A tyrosine on a strand is the only aromatic side chain in the binding site of this target, a nuclear transport factor 2 family protein from Kineosporia. Loop and helical residues make up the rest of the site. Every structure and outcome here reflects what a predictive model makes of the interface, and none is an experimental measurement.

Target sequence: MMSSVLEDLVQASTVSPVAMREVLARYLADEIEVRHQPADPTDGVYPAKTLLEALAQREELFTTLMPDYAETSRVSGDGDEITVELNLTGTLPDGTAIDVRGTDVVLVREGRIVRLTGSFDAEQMRPLVQALQG

Starting binder sequence: SRTILEVIEDIIDFNERIVDDLEEAGDDGDDSEVRFVAAQIKFFLIPLLRALAEGGGSEEAERLLRRLEELLRRIRRRQ

Folding the sequences together gives this model.
């Protein structure tokens, strides 16, 4: 039922997004397949360090835009498939609250993360996208 | 305490390093990274910087936008 990847993700989800990224850094295969539902132009296979840096940069951008930005997660799963339910929250400079939910499915093979499949609700993302565009 | 433009510049630097590496690798370069960088520039960074440049008349935002446009031209030449 639990694997070292699953157990570590569950533990990190109770701590911080940084702790979650540290678990990814420990277990990502050297190349990682990223998919989206629905499919996205950024789908593809990437070096793990490229993904990790992009995730860190996204968090810094959102925290800079929204000082109260928070990312919370809940982790579940069995065997080689782990589901991470994400919730992104914050307050835009104009006072608009964001509350975006998403899901990442983490595929594990031989103790390594080989694929991430993600989705976020487009309507919940709209205020953030609009604020970034000004 | 960092400004949004300083964070954006770091993201541009990161993407520029990917393009530099792809150009050095030539035919051995990873096309999925080209698609990643192109999408980041076209759909995220350029719209953001245009909005910031129009809203404040910032010379730094204009400089960063020109860097992104050049980076996109470098990517198009590879394709």

The binder is a 79-residue minibinder. Its first helix lies along the target helix running through T50, Q57 and T64, while its second reaches from target P41 and Y46 to L132 and Q133. Each round modifies the current lead, initially the starting design, and is compared with it.

Round 1 changes the binder from I to K at position 4, I to P at position 8 and L to D at position 48. The old I4 packs on target L61 and T64, I8 grazes target L61, and L48 rests on target L132. The combination is predicted to be severely damaging. No reliable pose emerges, perhaps because charges meet nonpolar surfaces or because proline disrupts the first helix.

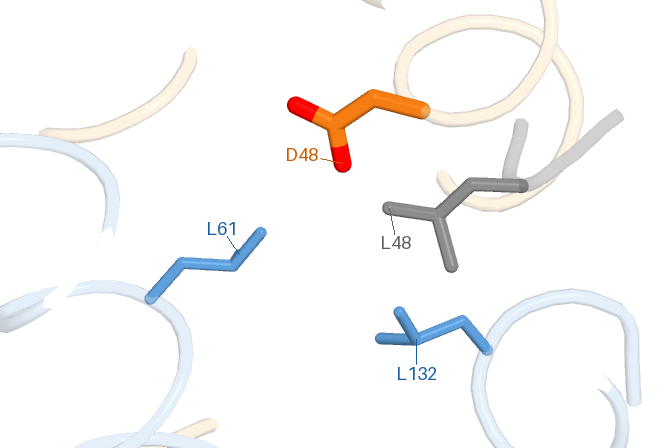
L to D at position 48 near target L61 and L132, with the variant overlaid on the earlier pose, the old side chain gray, the new one orange and target residues blue. The close-ups each come from a single predicted structure, whose polar contacts are dashed; some don't hold up in repeat predictions, and the text doesn't count them.

Round 2 substitutes D to S at position 10, I to V at position 12 and S to A at position 32. Binder D10 brushes target Q57, I12 has no stable partner, and S32 hydrogen-bonds to the target V45 backbone. These substitutions are predicted to stabilize the complex greatly, and the variant becomes the current lead. Binder S10 makes a backbone hydrogen bond with target Q57, while A32 packs on target G44 and Y46 and makes one with Y46. Binder I11, E33 and R35 gain contacts with target L61, Y46 and P41, respectively. Closer seating against the strand may explain the gain, though no substitution is isolated.

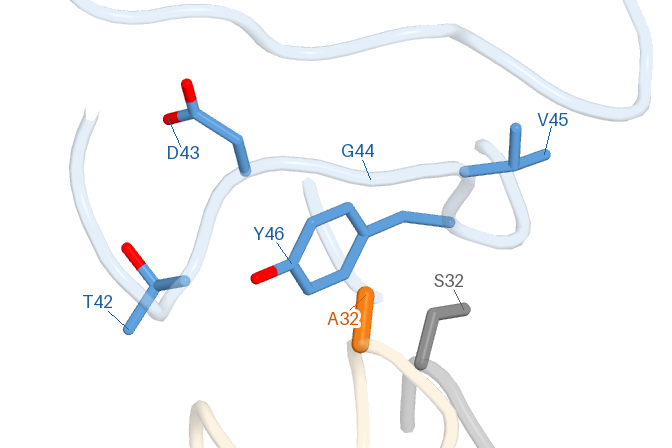
S to A at position 32, beside target G44, V45 and Y46.

Round 3 combines V to A at position 7, I to V at position 11 and F to M at position 36. Binder V7 packs on target E60, L61 and T64, I11 on target Q57 and L61, and F36 on target Y46. The result is predicted to be very harmful. Although M36 still meets target Y46, A7 keeps only target T64 and V11 scarcely reaches target Q57, suggesting that the shorter side chains underfill the space between the helices.

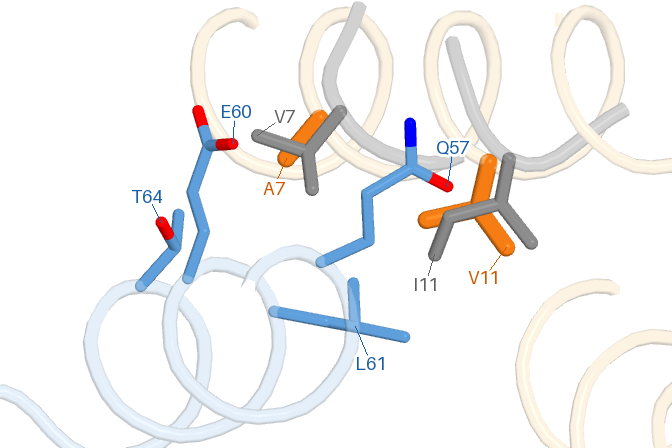
V to A at position 7 and I to V at position 11, facing target Q57, E60, L61 and T64.

In round 4, A to S at position 32 accompanies F to A at position 43. Binder A32 sits on target G44 and Y46, and F43 has no lasting contact. The pair is predicted to destabilize the complex sharply. S32 returns to the target V45 backbone, A43 skims target Q133, and the contacts that binder I11, E33 and R35 gained in round 2 disappear. This reversal points toward position 32, although position 43 may contribute.

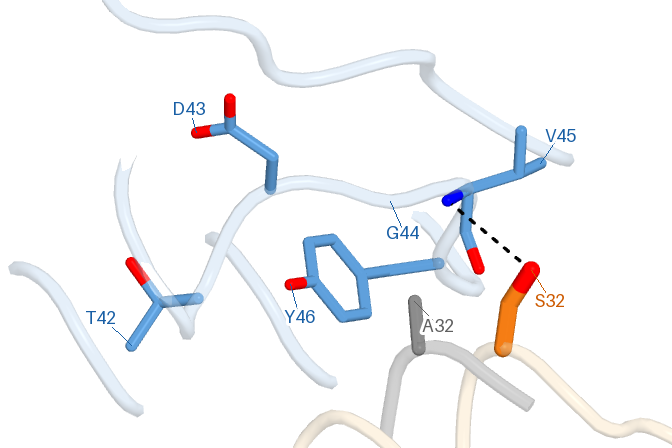
A to S at position 32, with target residues T42 through Y46.

Round 5 makes one substitution, A to W at position 32, where alanine nestles against target G44 and Y46. It is predicted to be highly damaging. The binder finds no dependable placement, probably because an indole ring cannot fit so near the strand.

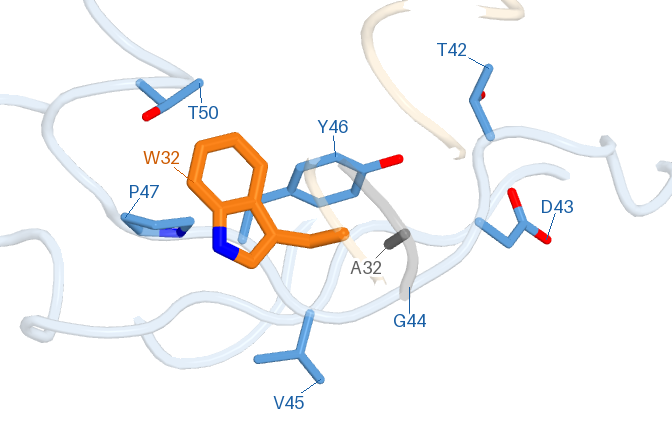
A to W at position 32, near target G44, Y46, P47 and T50.

Round 6 pairs I to V at position 4 with A to G at position 32. Binder I4 contacts target L61, T64 and L65, and A32 contacts target G44 and Y46. A large destabilization of the complex is predicted. Both replacements touch the target only lightly, and binder E33 and R35 lose target Y46 and P41. Each trims away nonpolar surface, and glycine may also loosen the helix.

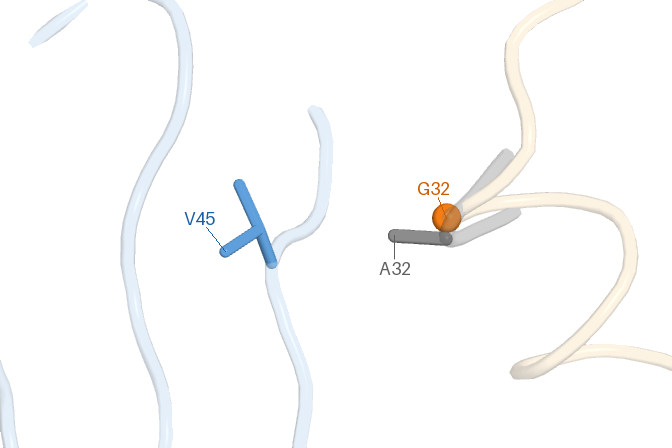
A to G at position 32 near target V45, with the old binder overlaid on the new pose.

Round 7 introduces F to Y at position 14 and I to Q at position 18. Binder F14 spreads over target T50, E53, A54 and Q57, while I18 just reaches target T50. Together they are predicted to be very harmful. With no trustworthy pose to inspect, one possibility is that this close-packed patch cannot accommodate the added polar groups.

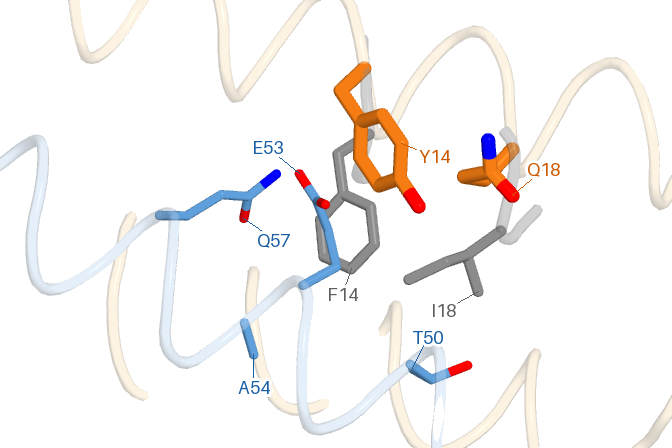
F to Y at position 14 and I to Q at position 18, opposite target T50, E53, A54 and Q57.

Round 8 tests L to Q at position 48, whose leucine packs on target L61 and L132. This is predicted to be advantageous, and the current lead adopts it. Q48 lightly touches target A131 through G134, while binder I4 and I11 lose their packing on target L61. These contacts do not readily explain the gain, though an amide may suit the exposed backbone at the end of the target's last helix.

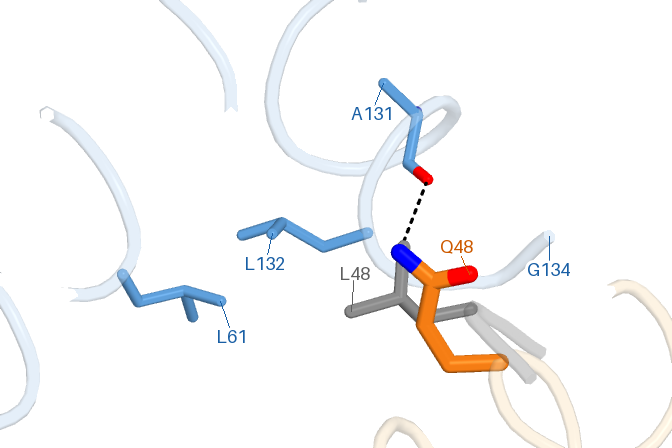
L to Q at position 48, among target L61, A131, L132 and G134.

Round 9 brings I to K at position 18 and R to H at position 35. Binder I18 grazes target T50, and R35 hydrogen-bonds to the backbone of target P41 and D43. The two are predicted to destabilize the complex severely. The pose becomes uncertain. Histidine may be too short to reach the loop, and lysine may be repelled by target K49.

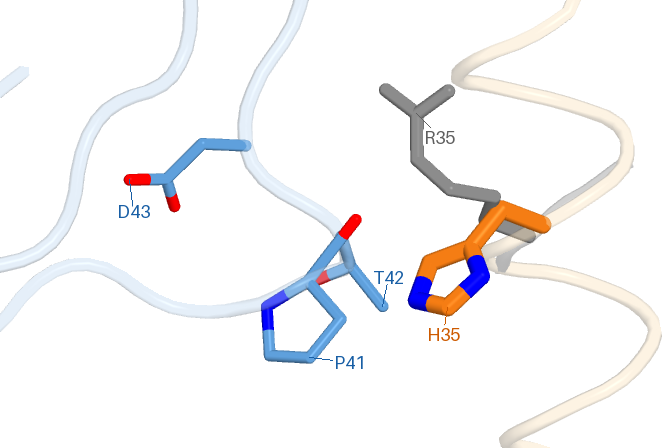
R to H at position 35 near target P41, T42 and D43, with the variant overlaid on the earlier pose.

Round 10 tries I to H at position 11, where isoleucine leans on target Q57. In this background it is predicted to be strongly damaging. No convincing pose results, so the contacts offer no explanation.

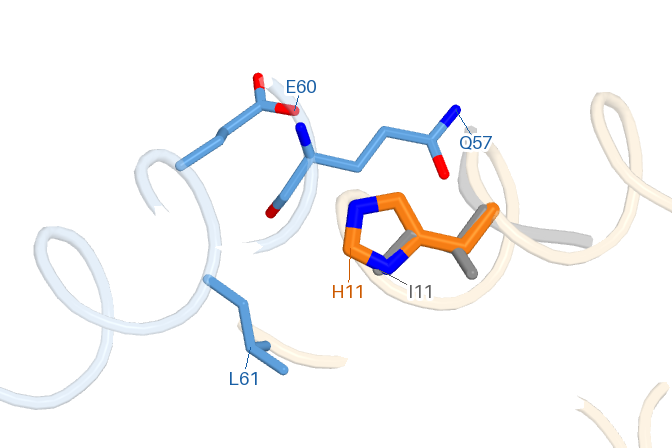
I to H at position 11, beside target Q57, E60 and L61.

Round 11 joins A to S at position 39 with F to L at position 44. Binder A39 brushes target T42, and F44 packs on target L61 and L132. The pair is predicted to be helpful and is carried forward. Both replacements keep the same partners, and binder Q48 gains a hydrogen bond to the target L132 backbone. The smaller leucine may let the helix settle closer, but the serine could share the credit.

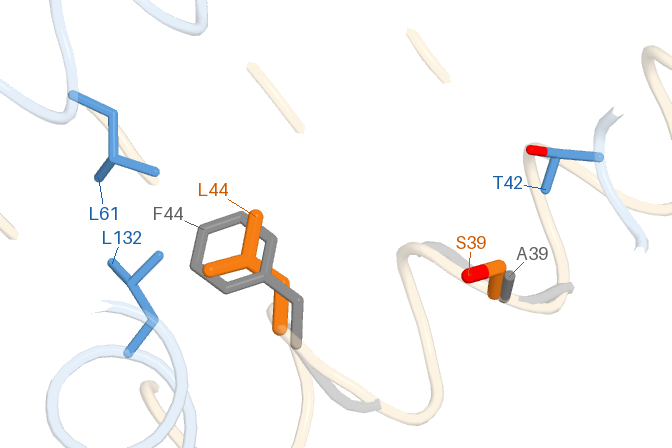
F to L at position 44 and A to S at position 39, with target T42, L61 and L132.

Round 12 substitutes I to L at position 11, again replacing the isoleucine that packs on target Q57. Conservative as it is, the change is predicted to be very harmful. The model cannot place the binder with confidence. Since the side chains are isomers, shape is a likelier cause than size.

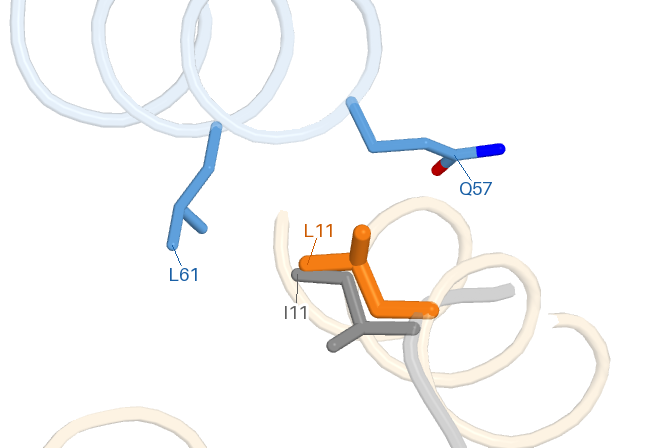
I to L at position 11, next to target Q57 and L61.

Round 13 makes A to Y at position 32, F to M at position 36 and F to Y at position 43. Binder A32 and F36 both pack on target Y46, A32 also meets target G44, and F43 skims target Q133. Heavy damage is predicted. Y32 shifts to target D43 and G44 and loses the backbone bond with target Y46. M36 adds target T50 and Y43 stays peripheral, while binder E33 loses target Y46. Bulk at position 32 plausibly pries the helix from the strand.

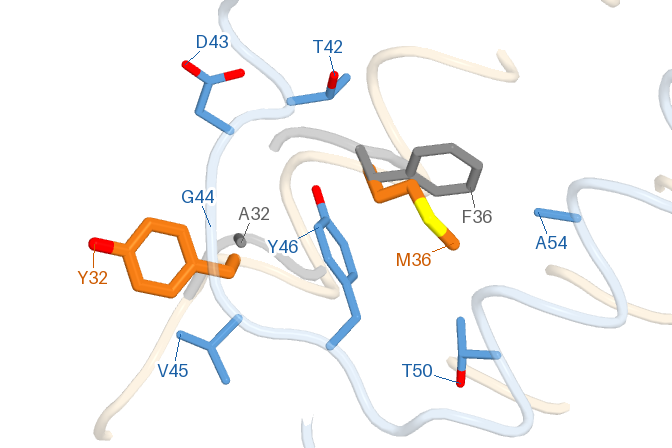
A to Y at position 32 and F to M at position 36, around target D43, G44, Y46 and T50.

Round 14 changes D to N at position 30, a binder loop residue with no regular target partner. The substitution is predicted to be harmless, without improving on the current lead, and is not kept. N30 hydrogen-bonds to the target V45 backbone, but binder Q48 stops packing on target L132. A bond at this exposed edge may be worth little.

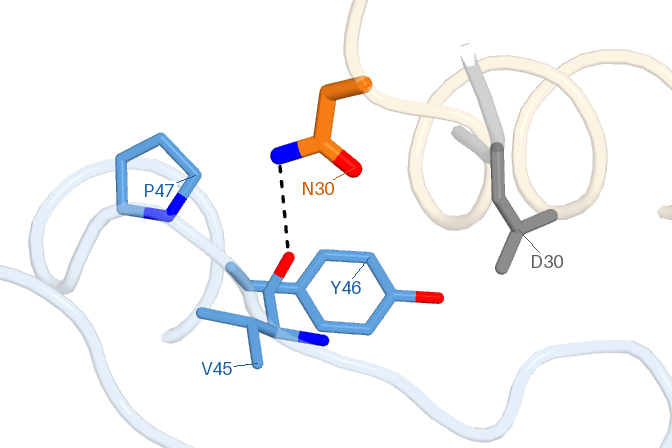
D to N at position 30 near target V45, Y46 and P47, with the old binder overlaid on the new pose.

Round 15 groups I to V at position 4, F to M at position 14 and F to L at position 36. Binder I4 rests on target T64, F14 on target T50, E53, A54 and Q57, and F36 on target Y46. The set is predicted to destabilize the complex greatly. No credible pose remains, perhaps because packing thins on both binder helices at once.

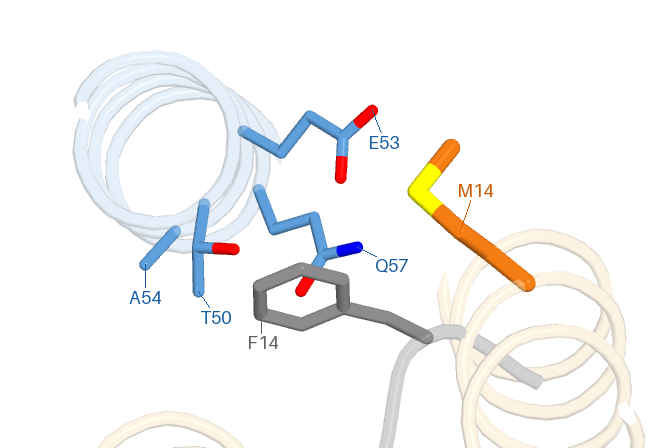
F to M at position 14, facing target T50, E53, A54 and Q57.

Round 16 couples L to S at position 22 with D to N at position 30. Neither original residue holds a consistent target contact. This variant is predicted to be harmful. N30 again bonds to target V45, but binder I18 loses target T50 and Q48 loses its bonds to target A131 and L132. Since N30 alone is neutral, suspicion falls on S22, which makes no stable target contact and may weaken the binder's own fold.

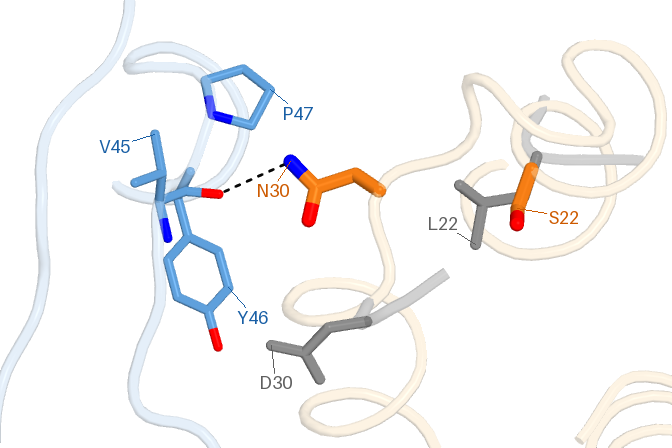
D to N at position 30 and L to S at position 22, with target V45, Y46 and P47 and the old binder overlaid on the new pose.

Round 17 applies I to H at position 11 and F to N at position 43. Binder I11 packs on target Q57, and F43 grazes target Q133. The combination is predicted to be tolerated, with no real gain, so the current lead stands. H11 keeps target Q57, and N43 brushes target L132 and Q133. The contrast with round 10 suggests that histidine's effect depends on context, as binder positions 39, 43 and 44 now differ.

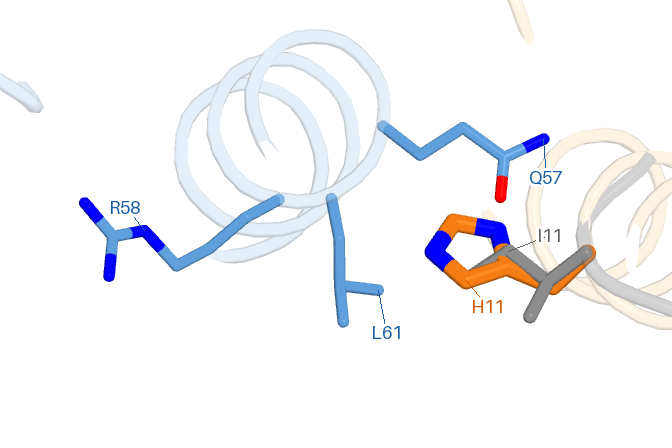
I to H at position 11, with target Q57, R58 and L61.

Round 18 substitutes E to I at position 33, P to A at position 47 and Q to M at position 48. Binder E33 packs on target Y46 and P47 and hydrogen-bonds to target T50. The binder's own P47 meets target Q133, and Q48 bonds to the backbone of target A131 and L132. These changes are predicted to be severely damaging. I33 and A47 make only glancing contacts, M48 has no stable partner, and binder L44 loses target L61 and L132. The likely cost is the loss of polar anchors at both ends of this contact surface.

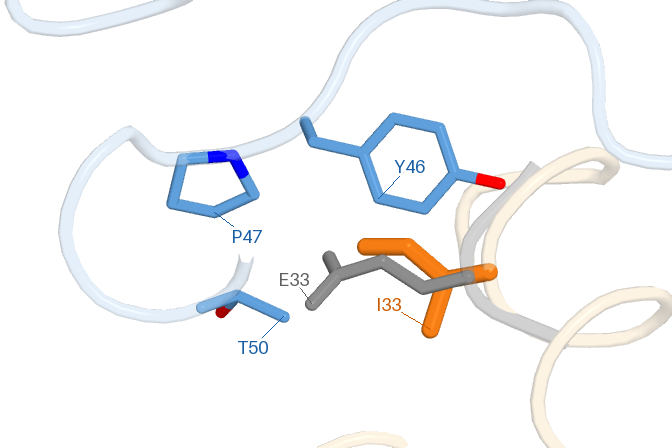
E to I at position 33, near target Y46, P47 and T50.

Round 19 isolates F to N at position 43, where phenylalanine lightly touches target Q133. It is predicted to be harmless but brings no advantage, and is not retained. N43 only skims target L132 and Q133, consistent with a position at the rim of the interface.

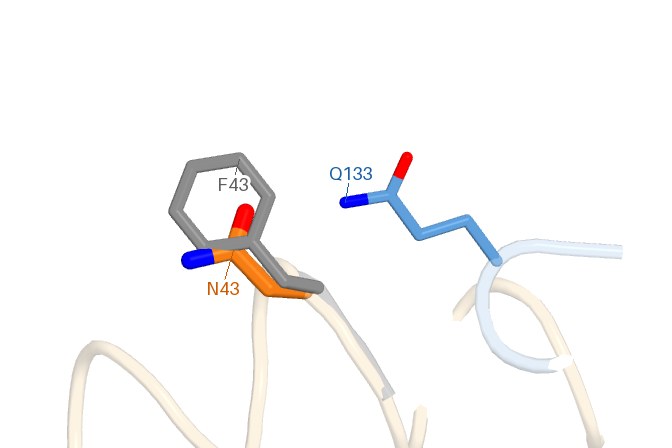
F to N at position 43, beside target Q133.

The best design overall is the lead from round 11, which carries S10, V12, A32, S39, L44 and Q48. It has a confidently modelled interface and is predicted to form a far more stable complex than the starting design.

Final binder sequence: SRTILEVIESIVDFNERIVDDLEEAGDDGDDAEVRFVASQIKFLLIPQLRALAEGGGSEEAERLLRRLEELLRRIRRRQ

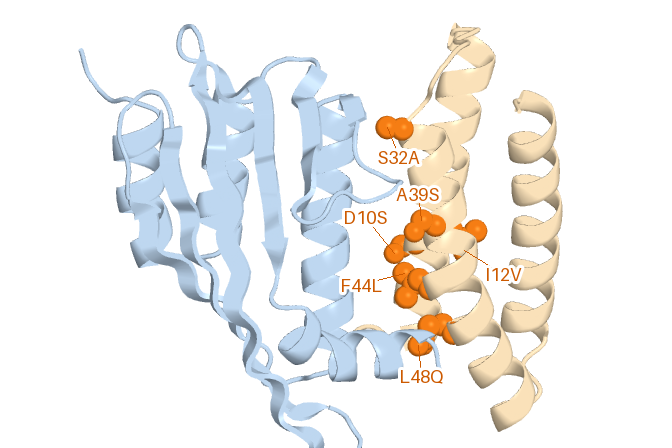
The whole final complex, with the target pale blue, the binder pale orange and side chains that differ from the start as orange spheres.

At the target's strand, the predictions favor alanine at binder position 32, close against target G44 and Y46. Tryptophan there fares badly on its own, as do variants containing serine, glycine or tyrosine. Around it, the favored design uses F36 to pack on target Y46, E33 to hydrogen-bond with target T50, and the long R35 to reach the backbone of target P41 and D43.

Along the target's central helix, the predictions favor well-fitted nonpolar side chains at binder I4, V7, I11, F14 and I18, with S10 beside target Q57. Binder R2, R17 and D21 form salt bridges with target E60, E53 and K49, respectively, though these go untested. Near target L132, the preference is for leucine at binder position 44, introduced together with S39, and a neutral amide at position 48 that can bond to the backbone. Binder positions 30 and 43 accept asparagine. The predictions argue against bulk at position 32, leucine at position 11, combinations that shrink or add charge to the packing residues, and assuming that a residue away from the interface, such as binder L22, is free to change.